# Minibinder design against a bacterial ABM domain-containing protein

Target, a bacterial ABM domain-containing protein: MAYVLAVNWTAKEGHEAEIHEILRILGDASRQEPGVITYTTHVDPDNPREFFIYEKYHDVGGLEAHQETAHFKQYVLEKAIPLLKARVRRTFVDF

Starting binder: QNKNGPDSYEGAEAPRFFNPFQPIVLYAMKFKKGGKNLADKEKALELAREALKKYPHDTELKVLVRYTKELK

Predicted complex (target, then binder):
């Protein structure tokens, strides 16, 4: 079963441009992972601090491998999380 | 796995224990990028262990714990 994450990031005020760039780099790297089917990044056209990431993995093993990558540790843990006001993850499986 | 996980919305200026990832990361980065004070690394690990008690199956939190333990 494909494993799906719907993730909302809210940037701290004044950090939206940096978060946008982090997501561009993170997205480019994540799409190269063999366990990733889809990794698309979005910004709310009316709220530039609000971002949505749609992530789809071949299975939960693909998600776990993604979380172990150097680009996840660097761009999510080290760079993004300190600049985020909020981060909400929801998990689904497709059918 | 958790529906929304441990992440939640919080005010921009004051990170709190509403999202257990953020305070763990902040202390870990204070250690890594700051003065390498072992107390900061130990605080990050304490917070990580507390978060694992609430969310024992969160795979991302498990990765954060291992990342923090391995910081030099």

All structures and binding outcomes here were computed predictions, and none was measured in an experiment.

Step 1. K33F+V63A raised the predicted affinity over the starting binder. In binder helix 1, Lys33 had only grazed the target's Glu78, whereas Phe33 packed against it, presumably laying its ring along the glutamate's carbon chain. In helix 3, Ala63 kept the contact that Val63 had made with the target's Gln67. Neither swap could take the credit alone, and both were carried forward as the baseline, the best design so far.

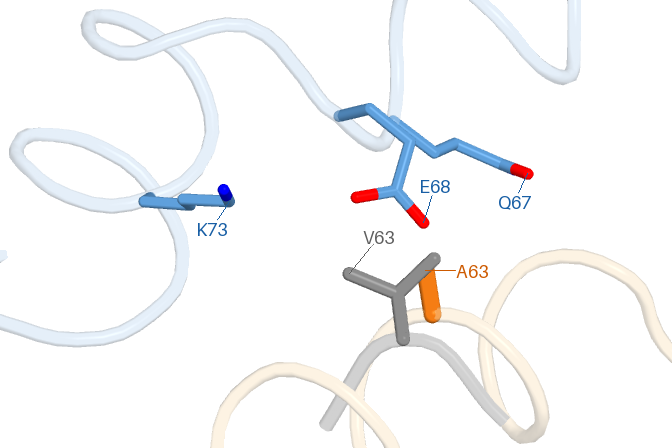
V63A beside target Gln67, Glu68 and Lys73, with the old side chain gray, the new one orange and target residues blue. Throughout, dashed lines are the polar contacts of just the one model drawn; only those that persist from model to model count as bonds in the text.

Step 2. According to the model, L64Y greatly decreased binding. Leu64, in binder helix 3, had packed against Leu77 on a target helix, and the tyrosine variant could not be placed with confidence. A bulkier ring with a polar tip probably fitted this hydrophobic contact poorly. The baseline kept its leucine.

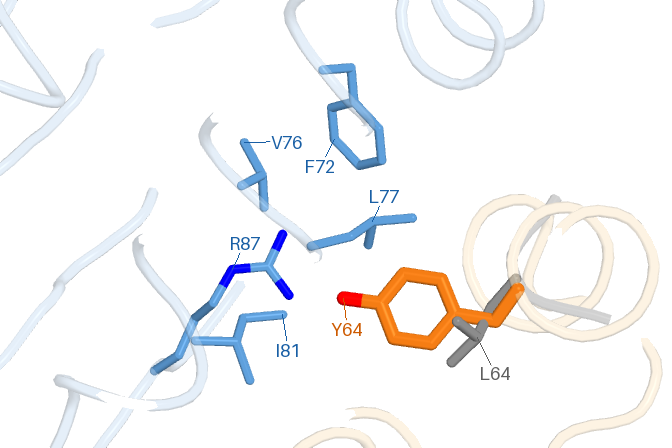
L64Y among target Phe72, Val76, Leu77, Ile81 and Arg87.

Step 3. V25K+E60L brought a steep decline in predicted affinity and left no reliable pose. The binder's Val25 had rested on target Leu77 and Ile81, an unfavorable place for a charge. Its Glu60 had formed salt bridges with target Arg87 and Arg89, packed against Gln67, Phe72 and Arg89, and hydrogen-bonded to Gln67 through its backbone. Leucine could not replace those salt bridges. Either swap might have explained the loss, and both were dropped.

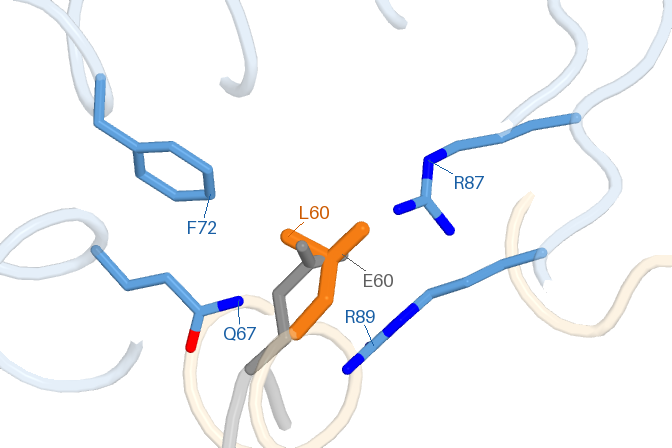
E60L with target Gln67, Phe72, Arg87 and Arg89.

Step 4. The Q22E+T59G variant was predicted to bind far worse, and its position on the target was uncertain. Gln22, in binder helix 1, had hydrogen-bonded to the backbone of target Ile81 and Leu84. Its amide can donate to backbone carbonyls, which a charged glutamate cannot. Glycine removed the side chain with which Thr59, in helix 3, had touched target Glu64 and hydrogen-bonded to Gln67. The two effects could not be separated.

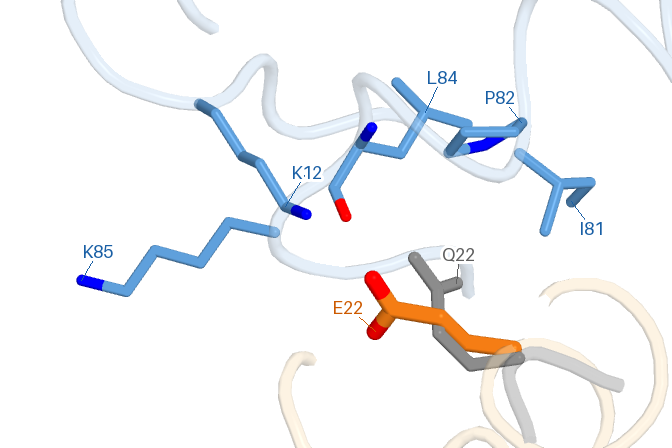
Q22E near target Lys12, Ile81, Pro82, Leu84 and Lys85.

Step 5. T59V was computed to be detrimental. Valine has nearly the shape of threonine, with a methyl in place of the hydroxyl. The binder's Val59 still packed against target Glu64 and also reached Leu63, but the hydrogen bond to Gln67 was gone. This suggested that the hydroxyl was worth more than the added packing, and Thr59 stayed.

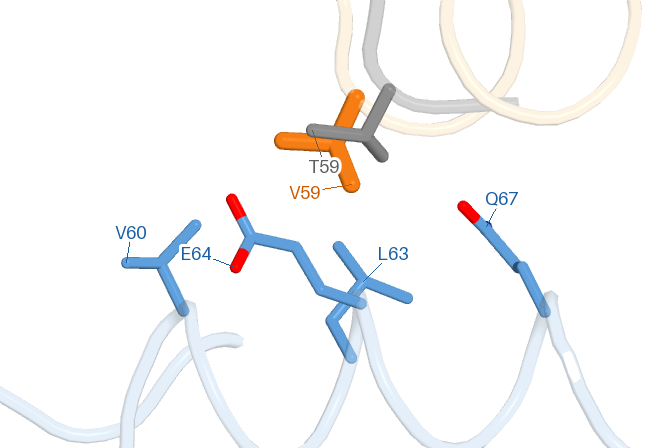
T59V beside target Val60, Leu63, Glu64 and Gln67.

Step 6. Next to the baseline, K32L+F33L was expected to bind much more weakly. Both binder residues had met the target's Glu78, Lys32 through a salt bridge and Phe33 through packing. The variant gave no dependable pose. Losing the positive charge and the flat ring together may have left this acidic residue poorly matched.

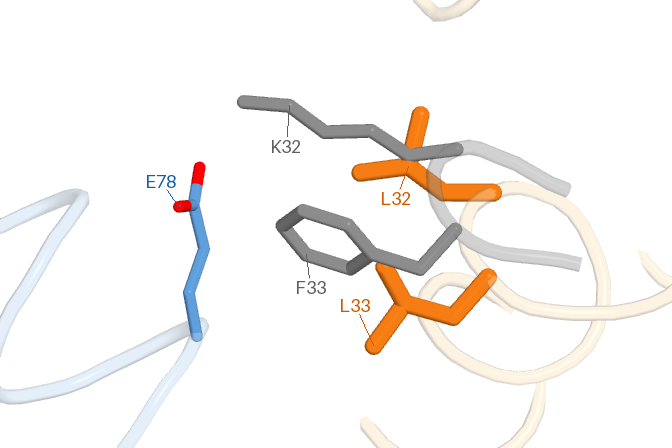
K32L+F33L beside target Glu78.

Step 7. P15V+E60H sharply lowered the predicted affinity, and the complex could not be modelled confidently. Pro15, in binder helix 1, had made no lasting contact with the target. A mostly neutral histidine was a poor substitute for Glu60 opposite target Arg87 and Arg89. That made E60H the likelier cause, although an effect of P15V on the binder's shape was not excluded.

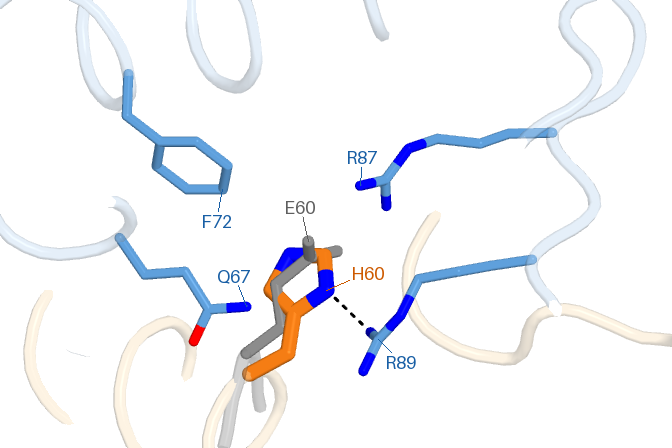
E60H with target Gln67, Phe72, Arg87 and Arg89.

Step 8. In the model, Y9L+V25W decreased binding. Binder loop position 9 had no steady contact before or after. Val25 had packed on target Leu77 and Ile81, while Trp25 packed on Ile81 and Pro82 and hydrogen-bonded to the Leu77 backbone. The binder shifted, and its Lys62 gained a salt bridge to target Glu64. However, its Phe17 left target Val88 and Arg90, and its Gln22 lost the bond to Leu84. The large indole may have displaced helix 1, though it was not tested alone.

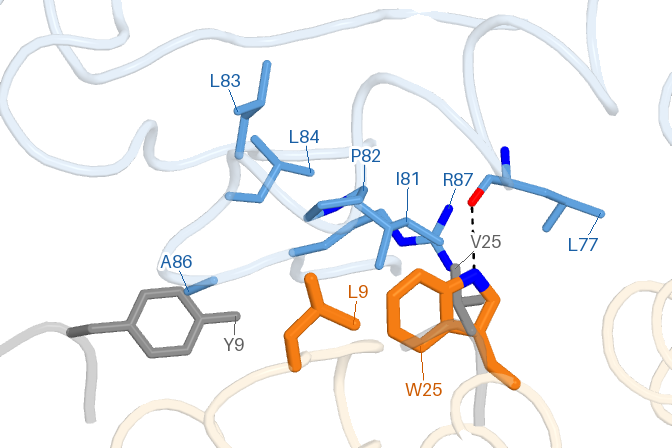
Y9L+V25W with target Leu77, Ile81, Pro82, Leu84, Ala86 and Arg87.

Step 9. Predicted affinity for Y9L+T59F fell below the baseline. The binder's Leu9 again found no steady partner. Phe59 kept the contact with target Glu64 and reached Tyr3 and Val60, but could not hydrogen-bond to Gln67. The pose moved, breaking binder Glu60's backbone bond to Gln67 and binder Phe17's contact with target Arg90. As with T59V, extra packing seemed not to repay the lost hydroxyl, although Y9L may have contributed.

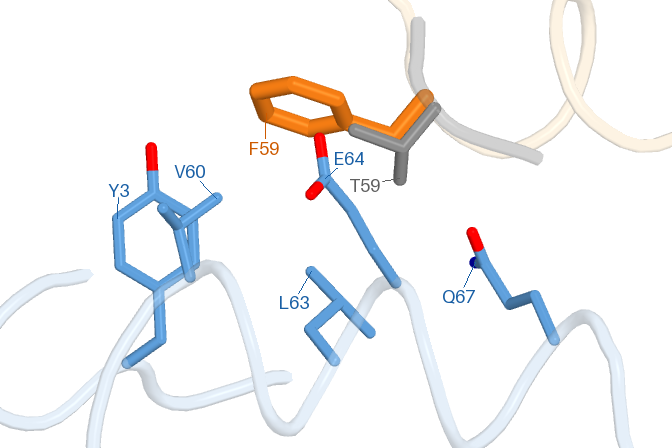
T59F beside target Tyr3, Val60, Leu63, Glu64 and Gln67.

Step 10. The E60D variant bound far worse in the prediction, with no trustworthy pose. Aspartate kept the negative charge but was one methylene shorter. The binder therefore appeared to need glutamate's length as well, probably to reach target Arg87 and Arg89 while packing against Phe72.

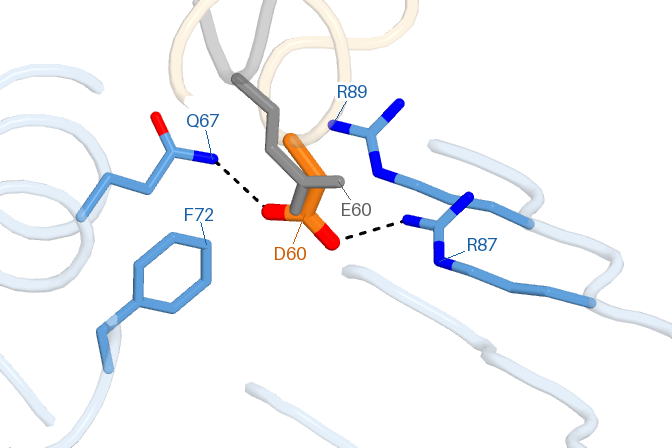
E60D with target Gln67, Phe72, Arg87 and Arg89.

Step 11. E60R was computed to be strongly detrimental, and the binder was not placed reliably. The swap put a positive charge where Glu60 had paired with target Arg87 and Arg89. Repulsion was plausible, but since aspartate had also fared badly, losing glutamate's particular fit may have been enough.

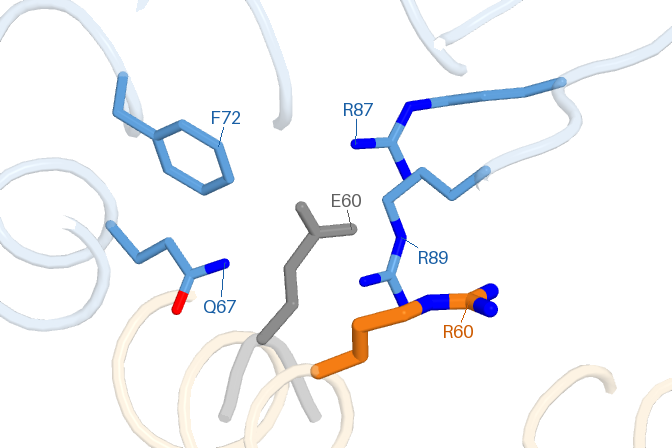
E60R laid onto the baseline's pose, with target Gln67, Phe72, Arg87 and Arg89.

Step 12. Compared with the baseline, Y9Q+V25I was expected to bind about equally well. Binder position 9 still had no steady contact. Ile25 preserved valine's packing on target Leu77 and Ile81 and added Pro82. The pose shifted, though, taking binder Phe17 off target Val88 and Arg90, and binder Phe33 off Glu78. Gains and losses may have cancelled, and neither swap was kept.

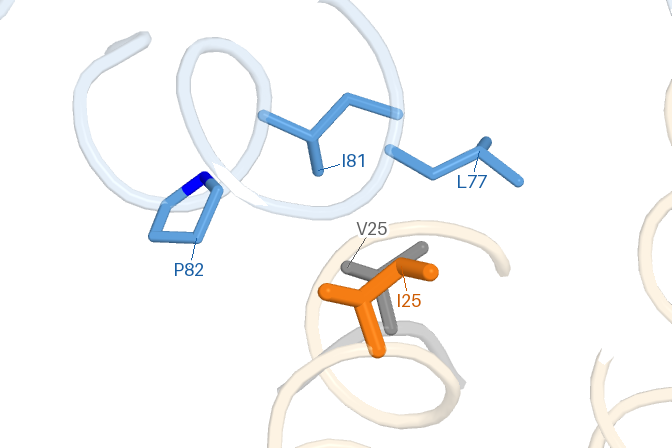
V25I against target Leu77, Ile81 and Pro82.

Step 13. K3A+T59S left the predicted affinity essentially unchanged. Position 3, in the binder's N-terminal loop, made no regular contact as either residue. Ser59 gave up threonine's packing on target Glu64 but retained the hydrogen bond to Gln67, and a shift in pose separated binder Phe17 from target Arg90. Set against valine and phenylalanine, serine supported the idea that the hydroxyl mattered most here. The baseline was retained.

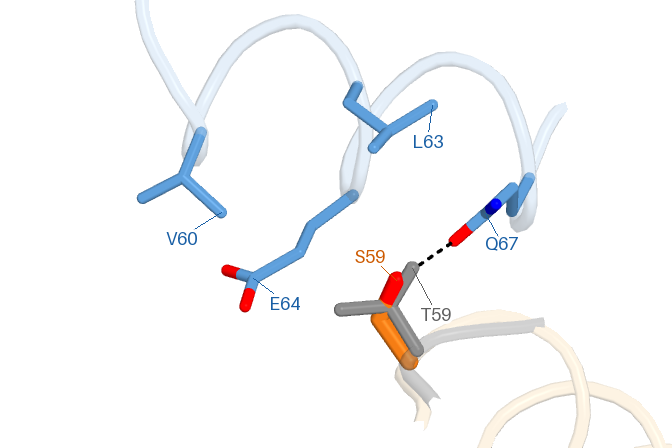
T59S beside target Val60, Leu63, Glu64 and Gln67.

Step 14. The model indicated that A63I decreased binding, and it gave no confident placement for the variant. The binder's Ala63 had sat against the target's Gln67. Valine had been accommodated there in the starting binder, but the larger isoleucine may have crowded the point where the two helices met. Alanine stayed.

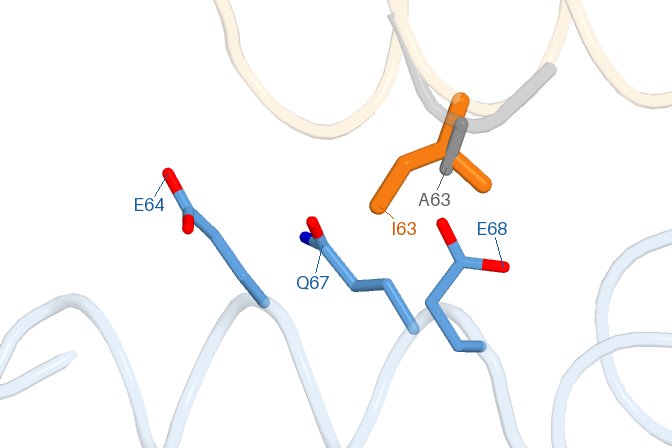
A63I beside target Glu64, Gln67 and Glu68.

Step 15. F17W+R66Y caused a large drop in predicted affinity and left the pose unresolved. Phe17, in binder helix 1, had packed on Val88 and Arg90 of a target strand, where tryptophan would need more room. Arg66, in helix 3, had formed a salt bridge with target Glu68, which tyrosine could not make. Either swap could have been responsible.

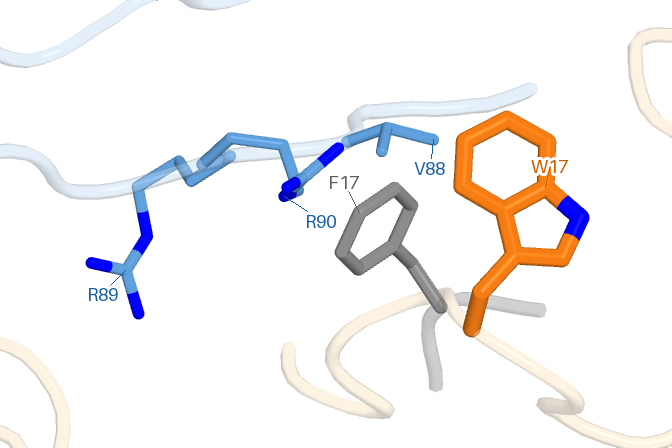
F17W against target Val88, Arg89 and Arg90.

Step 16. The K32Q+F33A variant was predicted to bind worse. Neither Gln32 nor Ala33 held a contact with the target, so its Glu78 lost both the salt bridge and the ring packing. The binder shifted and brought its Phe21 against target Arg89, which apparently did not compensate. Together with step 6, this favored keeping Lys32 and Phe33 as a pair, without showing which mattered more.

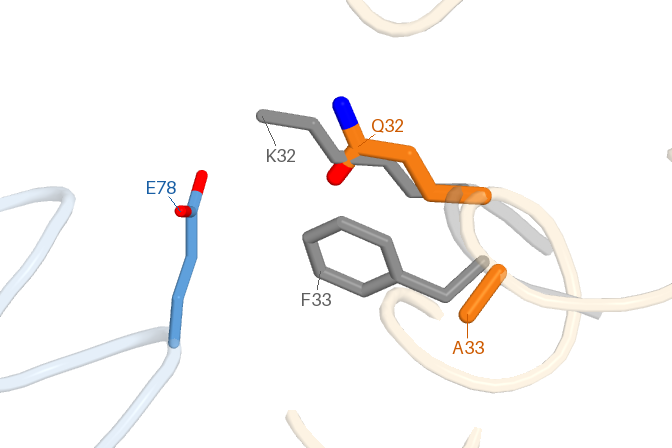
K32Q+F33A beside target Glu78.

Step 17. E10S+V65F was computed to be beneficial. Neither position 10, in the binder's N-terminal loop, nor position 65, in helix 3, touched the target steadily before or after, so the contacts did not explain the gain. An effect on the binder's own fold was possible. Both swaps entered the baseline, their separate contributions unknown.

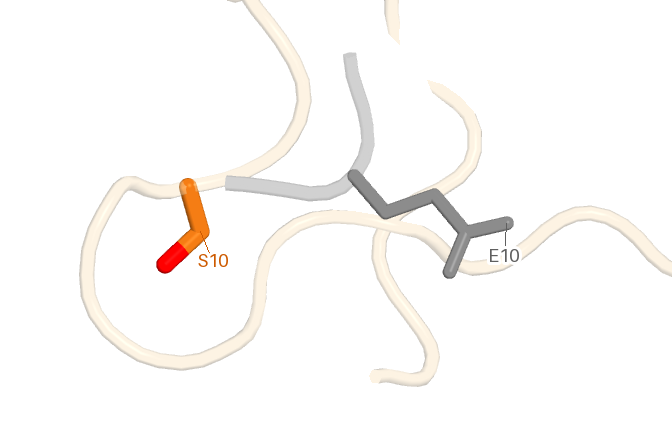
E10S with the earlier binder laid onto the variant's pose, and no target residue near enough to draw.

Step 18. Against the new baseline, E60R+R66F was expected to bind far worse, and no reliable pose emerged. The swaps removed binder Glu60's pairing with target Arg87 and Arg89, and binder Arg66's pairing with target Glu68. E60R had already caused a large predicted loss by itself, so this step said little about R66F.

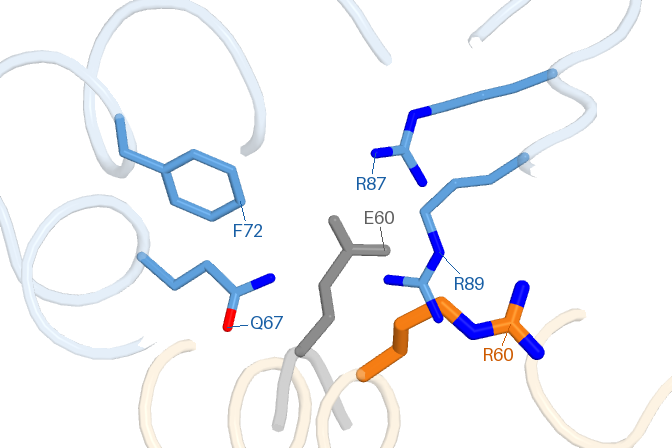
E60R laid onto the baseline's pose, with target Gln67, Phe72, Arg87 and Arg89.

Step 19. P20A greatly raised the predicted affinity. Position 20, in binder helix 1, had no steady target contact as either residue, and the changes appeared elsewhere. The binder's Asp7 gained a backbone hydrogen bond to target Arg89, while its Ser8 packed on Arg90 and hydrogen-bonded to the Thr91 backbone. Binder Glu60 lost its packing on Gln67 and Arg89 but kept both salt bridges. Proline lacks a backbone NH and distorts helices, so alanine may have regularized helix 1 and let the preceding loop settle along the target's strand. The swap was kept.

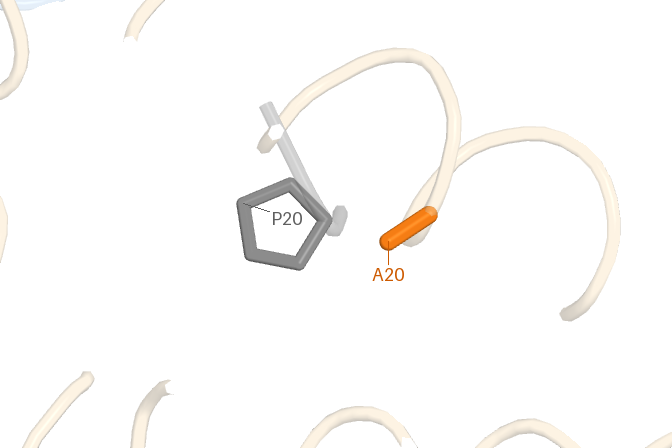
P20A, with no target residue near enough to draw.

The best design overall carried E10S+P20A+K33F+V63A+V65F. It had a confidently modelled interface and was predicted to bind far better than the starting binder.

Final binder: QNKNGPDSYSGAEAPRFFNAFQPIVLYAMKFKFGGKNLADKEKALELAREALKKYPHDTELKALFRYTKELK

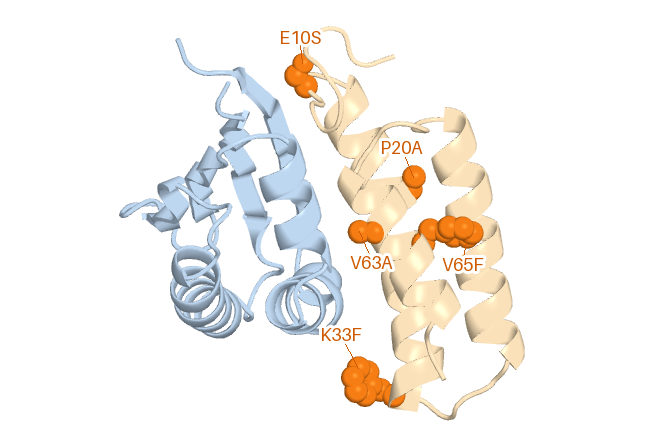
The whole final complex, with the target pale blue, the binder pale orange and the side chains that differ from the start as orange spheres.

For this target, the predictions favored a precise polar fit from binder helix 3. Position 60 needed glutamate, facing target Arg87 and Arg89, and even aspartate did not substitute. Position 59 suited a small hydroxyl side chain bonded to target Gln67, position 63 a small residue such as alanine, and position 64 leucine against target Leu77. The binder's Arg66 paired with target Glu68, though its value was never isolated. Its Tyr67, which was never varied, packed on Lys73, Leu77 and Glu78 and hydrogen-bonded to Glu78.

In helix 1, the favored design covered the target's hydrophobic patch of Leu77, Ile81, Pro82 and Leu84 with Phe18, Phe21, Val25 and Leu26. Position 25 appeared to suit valine or isoleucine. The binder's Gln22 bonded to the target backbone, and its Met29, Lys32 and Phe33 surrounded target Glu78. Alanine was strongly preferred to proline at position 20. With it, the N-terminal loop lay along target Arg89 to Thr91, and binder Tyr9 formed a backbone-to-backbone bond with Arg89.

The predictions argued against replacing Glu60, losing the hydroxyl at 59, or putting isoleucine at 63 or tyrosine at 64. On evidence from paired swaps only, they also disfavored charge or great bulk at 25, an acid at 22, tryptophan at 17, and giving up the Lys32 and Phe33 pair.